Mutating a nanobody against a YdhG-like domain

This site posed a mixed chemical problem. Its strands exposed aromatic and aliphatic side chains that suit nonpolar packing, while the loops beside them offered more tyrosines, several lysines and open backbone. A binder had to cover the greasy parts without stranding polar groups away from water. The target was a YdhG-like domain-containing protein from Bacteroidota, and the binder was a nanobody, numbered sequentially here. All structures and outcomes came from computation, not from an assay.

Target sequence: MGKKGAMPIFETVDDYIANQSEEAQGVLQELRAIIKEAVPDALELPNYKVPSFTLIRETKPEQQIMIAAYAKFISFYPFPAVVEQFEDELKDYKHGKGSVSFPFNKPLPKELIIKMIQFRKDEISNLN

Starting nanobody: EVQLVESGGGLVQAGGSLRLSCVASGITYGLEFMAWYRQPPGNERDWVATIVGGSTAYADSVKGRFTVSRDNAKNTLYLQMNSLEPEDTATYYCWDFDEAIWGQGTLVTVSS

Computed backbone of the complex, before any changes:
Amino acid sequence: MGKKGAMPIFETVDDYIANQSEEAQGVLQELRAIIKEAVPDALELPNYKVPSFTLIRETKPEQQIMIAAYAKFISFYPFPAVVEQFEDELKDYKHGKGSVSFPFNKPLPKELIIKMIQFRKDEISNLN
Amino acid sequence: EVQLVESGGGLVQAGGSLRLSCVASGITYGLEFMAWYRQPPGNERDWVATIVGGSTAYADSVKGRFTVSRDNAKNTLYLQMNSLEPEDTATYYCWDFDEAIWGQGTLVTVSS
């Protein structure tokens, strides 16, 4: 296993997760499961060396959601329109314009995450 | 408000070097997940390099010639470009994945 912070090459989402801390692995697997529950057909890719999920086949992979582990939180990247749409629900979470941080010491807000993913999926569909 | 400002572009002869800078203001994530893209004249924007945490990745066309780095104390992302070729001619943009924002771009022209 590569060291945390080293420059490992991840060929699969499984490889990415296995190279994270034990704490991050648990939260990543939970978040991955929530994404798959929201979009059972989501395609997992290690784009830009982070887990990425293509919500609608044959659309641009770079338009799809991503997750990444940091030392004390997981970042979820659902894109700016999603973050803006759910800003009231996200008031208890640190967020950028395109990302939301889920600290390891709080349960994941499963219902909110599903709504955000479904909103992003609808947004991608309407871009066509 | 987050802003990204690229600089360091210009005219350079083939075989030369340039270092691009992307200075960020108003950020809260410390340049943790950043990328460089480029748009050659008349073409779509292409991915060049990514830095995420302690990891970097490069497009095959620039691997071994370009190096992405950052200085969090200065809120600056760098792209060191060596052994430049005419095909590297493009407007170069930085991108912040957390803030979902592009810079305005800096033009690099590589002459033969």

In the starting model, CDR1 lay against the target's Lys94 to Gly96 loop, Tyr70, Val50 and Tyr77. Framework Trp47 and CDR2 met target Tyr48 and Lys49, while CDR3 reached target Met66, Tyr77 and the Lys97 to Ser99 stretch. Every mutation below was in the binder, and each design was compared with the best so far, the working design.

Design 1. Asp98 to His improved the predicted affinity. In CDR3, the aspartate had hydrogen bonded to target Tyr77 and Ser99 and paired its backbone with target Lys97 and Gly98. Histidine kept those bonds and added packing against target Tyr70 and Tyr77, although binder Phe97 lost touch with target Tyr48. A ring that could both stack and hydrogen bond plausibly suited the tyrosines in this setting. His98 was carried forward.

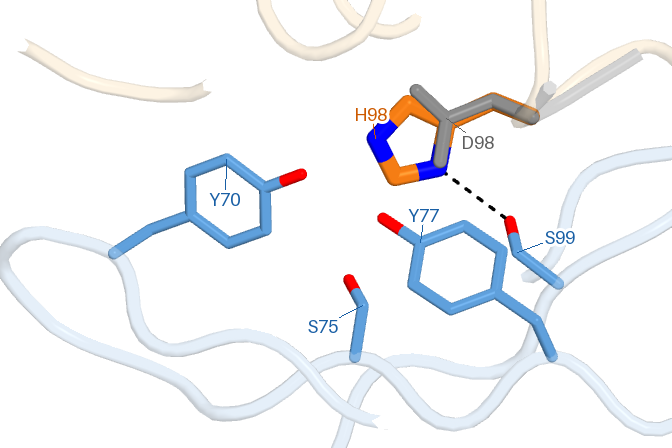
Asp98 to His near target Tyr70, Tyr77 and Ser99, with the old side chain gray, the new one orange and target residues blue. These views use one predicted model apiece and draw its polar contacts as dashes; a bond that most other predictions lack is treated as absent in the text.

Design 2. Once Tyr29 to His and Val52 to Leu were introduced, the predicted interaction weakened sharply. Tyr29 in CDR1 had lain along target Lys94, His95 and Gly96, hydrogen bonding to that loop's backbone and to Ser101. Val52 in CDR2 had rested on target Val50 and Tyr70. The longer leucine may have crowded that spot, but the model could not place the binder reliably, and neither mutation was tried alone. Both were dropped.

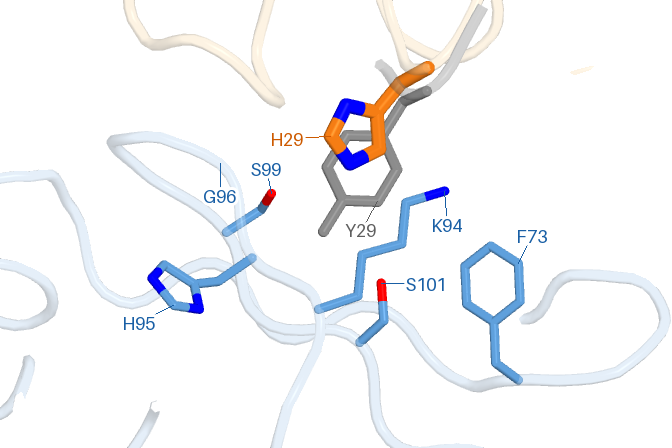
Tyr29 to His beside target Lys94, His95, Gly96 and Ser101.

Design 3. For Ser55 to Tyr with Thr56 to Asn, essentially no effect on affinity was expected. Both CDR2 residues had only grazed the target. Tyr55 now packed against target Met7 and Phe10, while Asn56 kept no lasting contact. Binder Tyr29 picked up target Phe73 but lost its hydrogen bonds to the loop backbone. Gains and losses may have cancelled, and the working design stayed.

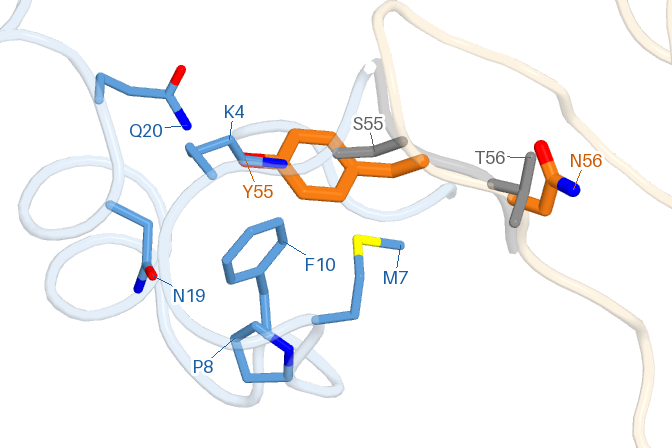
Ser55 to Tyr and Thr56 to Asn, with target Met7, Pro8 and Phe10.

Design 4. Predicted binding with Thr50 to Met and Glu99 to Asn worsened greatly, and no credible complex emerged. Thr50 in CDR2 had only brushed target Tyr48, as Glu99 in CDR3 had brushed target Gly96 to Gly98. Such light contacts did not explain the loss, though added bulk or the removal of a charge near target Lys97 could have contributed. Neither mutation was kept.

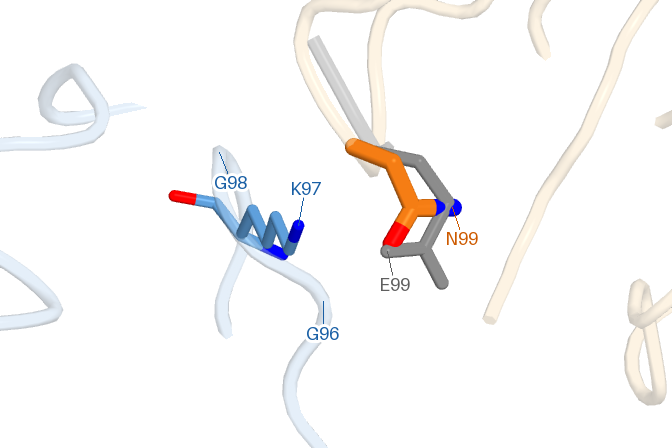
Glu99 to Asn, overlaid on the working design's pose, beside target Gly96, Lys97 and Gly98.

Design 5. Glu32 to Leu and His98 to Pro, compared with the working design, produced much looser predicted binding and no dependable pose. Glu32 in CDR1 had packed on target Tyr70, and His98 had paired its backbone with target Lys97 and Gly98. Proline has no amide hydrogen and restricts the chain, which made it the likelier cause, by inference only. The pair was discarded.

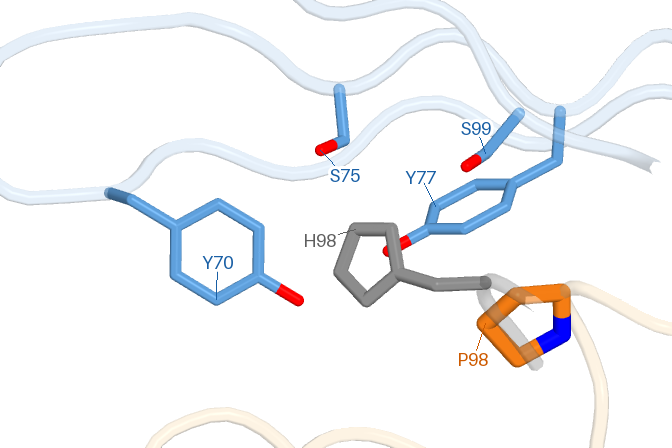
His98 to Pro among target Tyr70, Ser75, Tyr77 and Ser99.

Design 6. With Ala57 to Asn and His98 to Ser, the complex was predicted to form far less readily. Ala57 in CDR2 had sat against target Tyr48 and Lys49, where a larger polar group might not fit, and serine removed the ring that had met the target's Tyr70 and Tyr77. With no trustworthy pose, this design could not separate the two effects, and it was set aside.

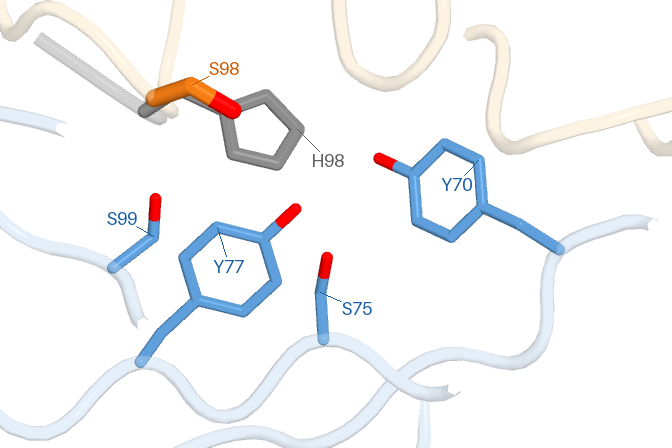
His98 to Ser with target Tyr70, Tyr77 and Ser99.

Design 7. Glu32 to Phe with Glu99 to Trp compromised the predicted affinity. Phe32 packed on target Tyr70, as glutamate had. Trp99 settled on target Gly96, and binder His98 gained contact with target His95 and Gly96, but binder Tyr29 lost its packing on His95 and its bonds to the loop backbone. Bulky rings may have disturbed the fit, and two negative charges had gone from a lysine-rich site. Neither mutation was retained.

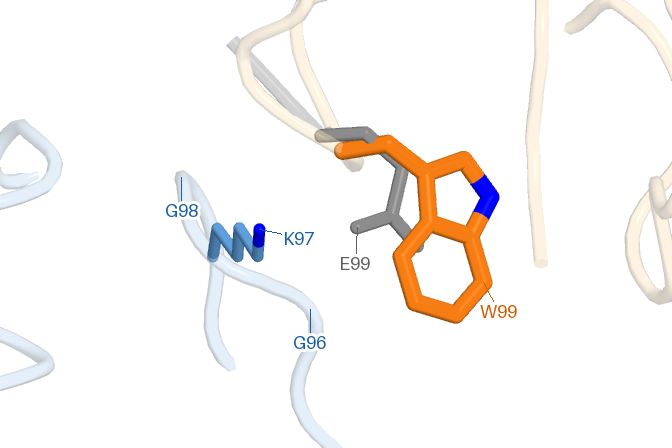
Glu99 to Trp against target Gly96, Lys97 and Gly98.

Design 8. Once Tyr29 to Asn and Glu32 to Gly were introduced, the predicted interaction persisted about unaltered. Asn29 held no regular contact with the target, Gly32 scarcely reached target Tyr70, and binder His98 stopped packing on target Ser99. The contacts did not explain why so much could be lost so cheaply, but Tyr29 was evidently dispensable in this combination. The working design remained.

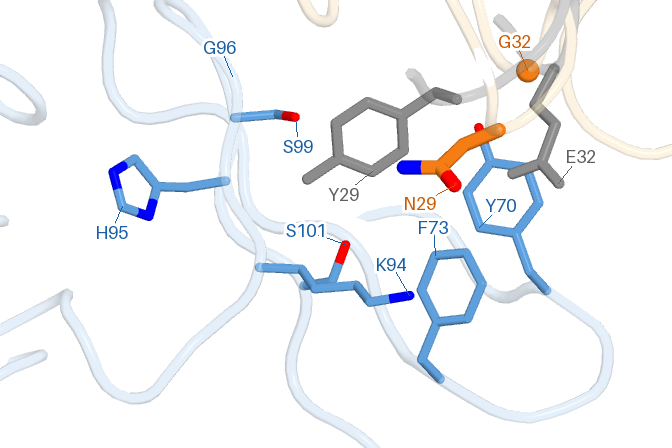
Tyr29 to Asn and Glu32 to Gly, with target Tyr70, Phe73 and Lys94 to Gly96.

Design 9. The expected effect of Phe33 to Arg and His98 to Asp on affinity was strongly detrimental, leaving no convincing pose. Phe33 in CDR1 had covered target Val50, Met66 and Tyr77, a largely nonpolar strand surface on which a charge would be costly to bury. Since the starting nanobody had docked with Asp98, arginine was the more probable cause. The pair was rejected.

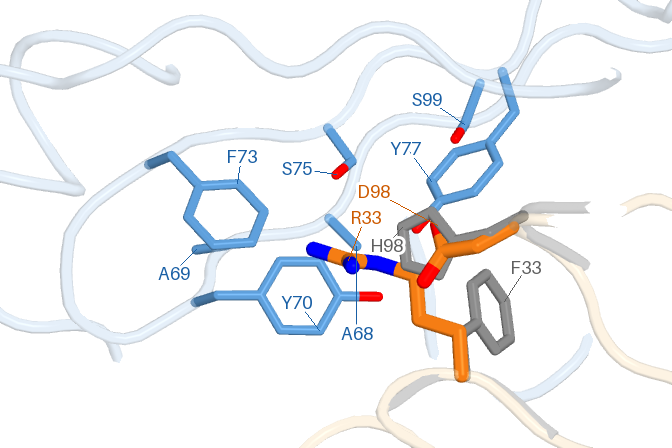
His98 to Asp and Phe33 to Arg, overlaid on the working design's pose, near target Tyr70, Phe73 and Tyr77.

Design 10. Predicted binding with Tyr29 to Phe and His98 to Ser held roughly steady. Phe29 still lay on target Lys94 to Gly96, without tyrosine's hydrogen bonds. Ser98 gave up the side-chain contacts, but its backbone bonded to target Lys97, Gly98 and Ser99, and binder Phe97 regained target Tyr48. This suggested that position 98 worked largely through its backbone, and that Asn57 had been the greater problem in design 6. Nothing was carried forward.

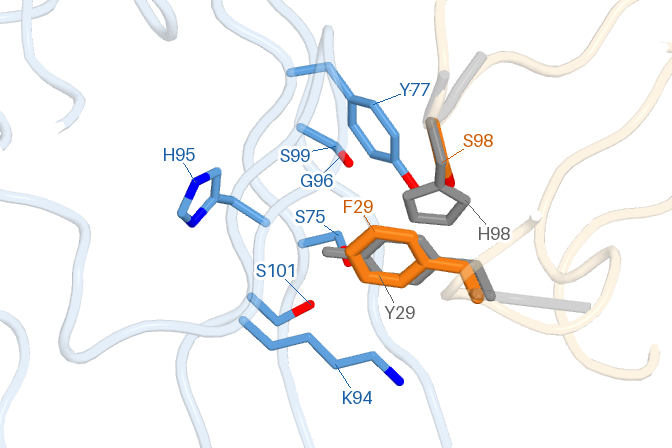
His98 to Ser and Tyr29 to Phe, with target Tyr77, Lys94, His95 and Ser99.

Design 11. Tyr29 to Phe and Gly53 to Asp, set against the working design, produced tighter predicted binding. Phe29 again kept the packing on target Lys94 to Gly96 and shed the hydrogen bonds. In CDR2, Asp53 packed against target Tyr70, which glycine had hardly reached. Fuller coverage of that tyrosine was a plausible benefit, though the aspartate was never tested alone. Both mutations joined His98 in the working design.

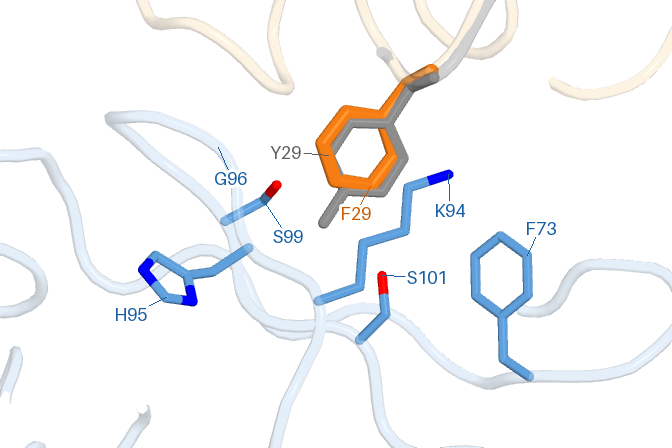
Tyr29 to Phe beside target Phe73, Lys94, His95 and Gly96.

Design 12. With Phe29 to Val and Thr50 to Asn, the complex was predicted to form less readily. Valine only skimmed target Lys94, where phenylalanine had spanned Lys94 to Gly96. Asn50 kept threonine's packing on target Tyr48 and added a hydrogen bond to its backbone, while binder His98 lost target Tyr70. Reduced packing may have outweighed the new bond, but design 8 cautioned against blaming position 29 alone. Both were dropped.

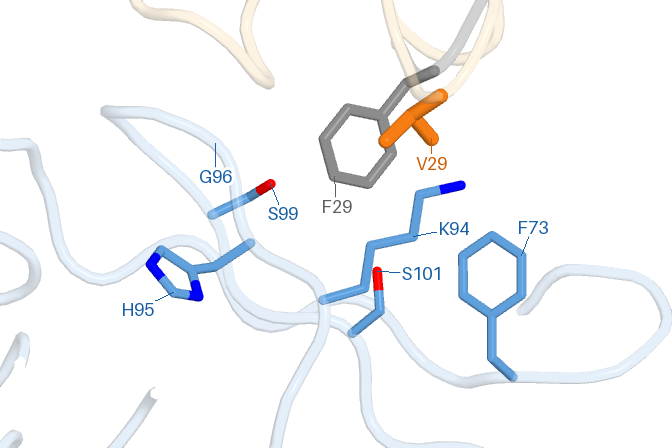
Phe29 to Val next to target Lys94, His95 and Gly96.

Design 13. Glu32 to Leu with His98 to Asp improved the predicted affinity. Leu32 packed on target Phe73 as well as Tyr70, a natural match for a nonpolar side chain. Asp98 lost contact with Tyr70 but kept hydrogen bonds to target Tyr77 and Ser99 and backbone pairing with Lys97 and Gly98. Binder Thr56 gained a backbone hydrogen bond to target Lys49. With Leu32 and Asp53 both on Tyr70, histidine's ring may have become redundant. Both mutations were kept, restoring the original residue at 98.

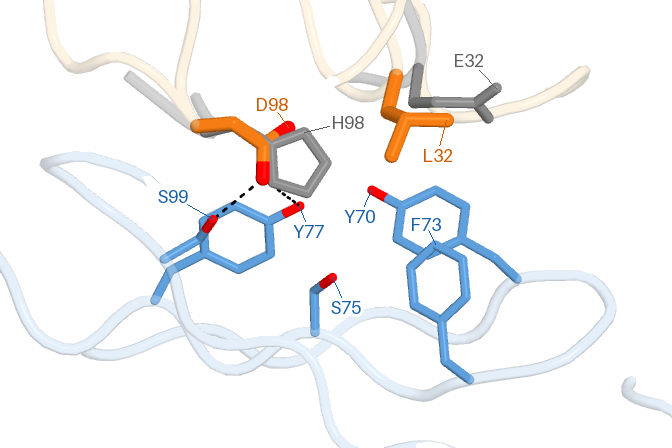
His98 to Asp and Glu32 to Leu, with target Tyr70, Phe73, Tyr77 and Ser99.

Design 14. Once Ala57 to Glu and Phe97 to Leu were introduced, the predicted interaction weakened drastically, with no reliable placement. Ala57 had rested on target Lys49, and Phe97 in CDR3 on target Met66 and Tyr77. Glutamate might seem a good partner for lysine, but this echoed design 6 and hinted at limited room at 57. Branched leucine could also have fitted poorly. The working design stood.

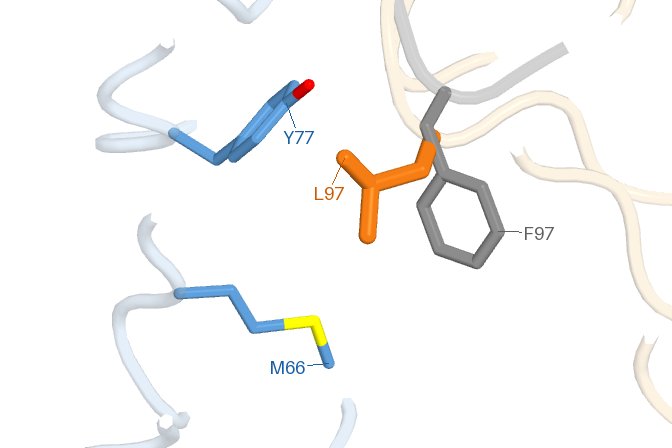
Phe97 to Leu against target Met66 and Tyr77.

Design 15. The expected effect of Phe97 to Gln and Glu99 to Asp on affinity was beneficial. Gln97 still packed on target Met66 and Tyr77, so that contact needed no ring, and Asp99 kept a negative charge lightly touching target Gly96 to Gly98. Binder Thr28 gained target Lys94 and Gly96, and binder Phe29 traded target Gly96 for Ser101. Binder Thr50 and Thr56 lost their contacts with target Tyr48 and Lys49, respectively. The binder seemed to have resettled, with no clear credit to either mutation. Both were carried forward.

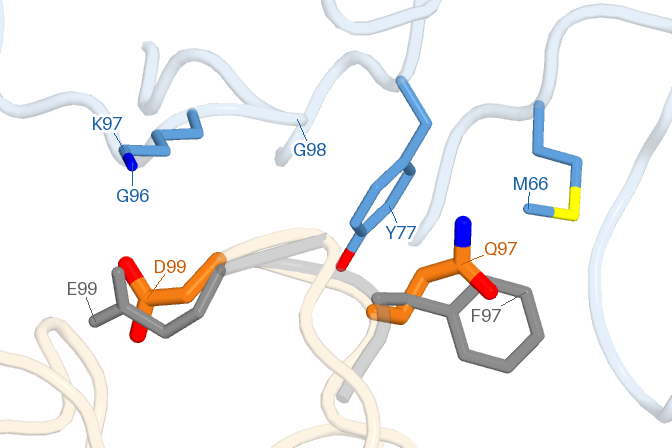
Phe97 to Gln and Glu99 to Asp, with target Met66, Tyr77 and Gly96 to Gly98.

Design 16. Predicted binding with Phe33 to Leu and Thr56 to Glu worsened severely, and the pose became uncertain. Phe33 had spanned target Val50, Met66 and Tyr77, whereas Thr56 had only grazed target Ala6, Met7 and Lys49. Leucine may have been too small to cover that patch, though the new charge at 56 could not be excluded. Neither mutation was kept.

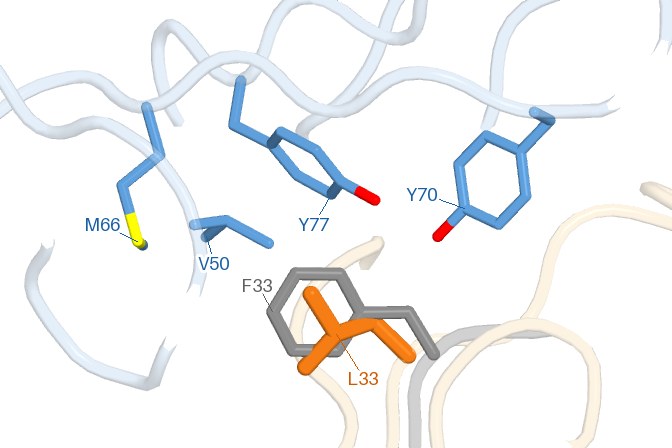
Phe33 to Leu among target Val50, Met66, Tyr70 and Tyr77.

Design 15 was the best overall, with a confidently modelled interface and far better predicted binding than the start. It differed by Tyr29 to Phe, Glu32 to Leu, Gly53 to Asp, Phe97 to Gln and Glu99 to Asp.

Final nanobody: EVQLVESGGGLVQAGGSLRLSCVASGITFGLLFMAWYRQPPGNERDWVATIVDGSTAYADSVKGRFTVSRDNAKNTLYLQMNSLEPEDTATYYCWDQDDAIWGQGTLVTVSS

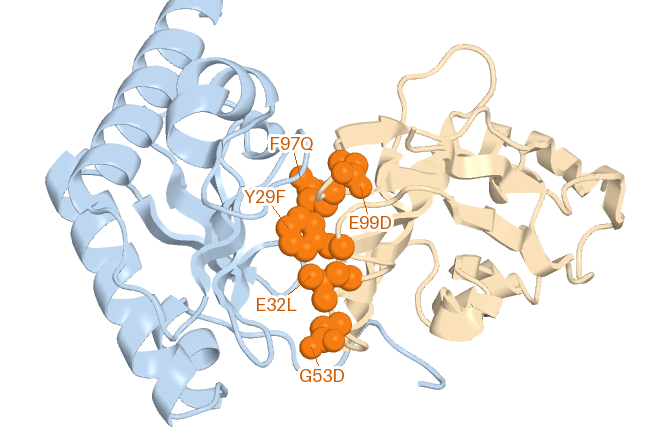
The final complex, with the target pale blue, the binder pale orange and side chains that differ from the start as orange spheres.

For this target, the predictions favored covering the Val50, Met66 and Tyr77 patch with binder Phe33, with Gln97 or Phe97 alongside. They favored binder Leu32, Val52 and Asp53 around target Tyr70, and Phe29 against target Phe73, Lys94 and His95, where a hydroxyl was unnecessary. Binder position 98 called for a backbone able to pair with target Lys97 and Gly98, with Asp, His or Ser acceptable depending on its neighbors. Binder Trp47 and a small Ala57 held target Tyr48 and Lys49, and every improved design kept an acid at 99.

The predictions argued against proline at binder position 98, replacing Phe33 with a charged or smaller residue, and enlarging Ala57. More tentatively, they disfavored larger residues at 50 and 52, leucine at 97 and losing the acid at 99. Each of these warnings came from paired mutations, so all remained inferences.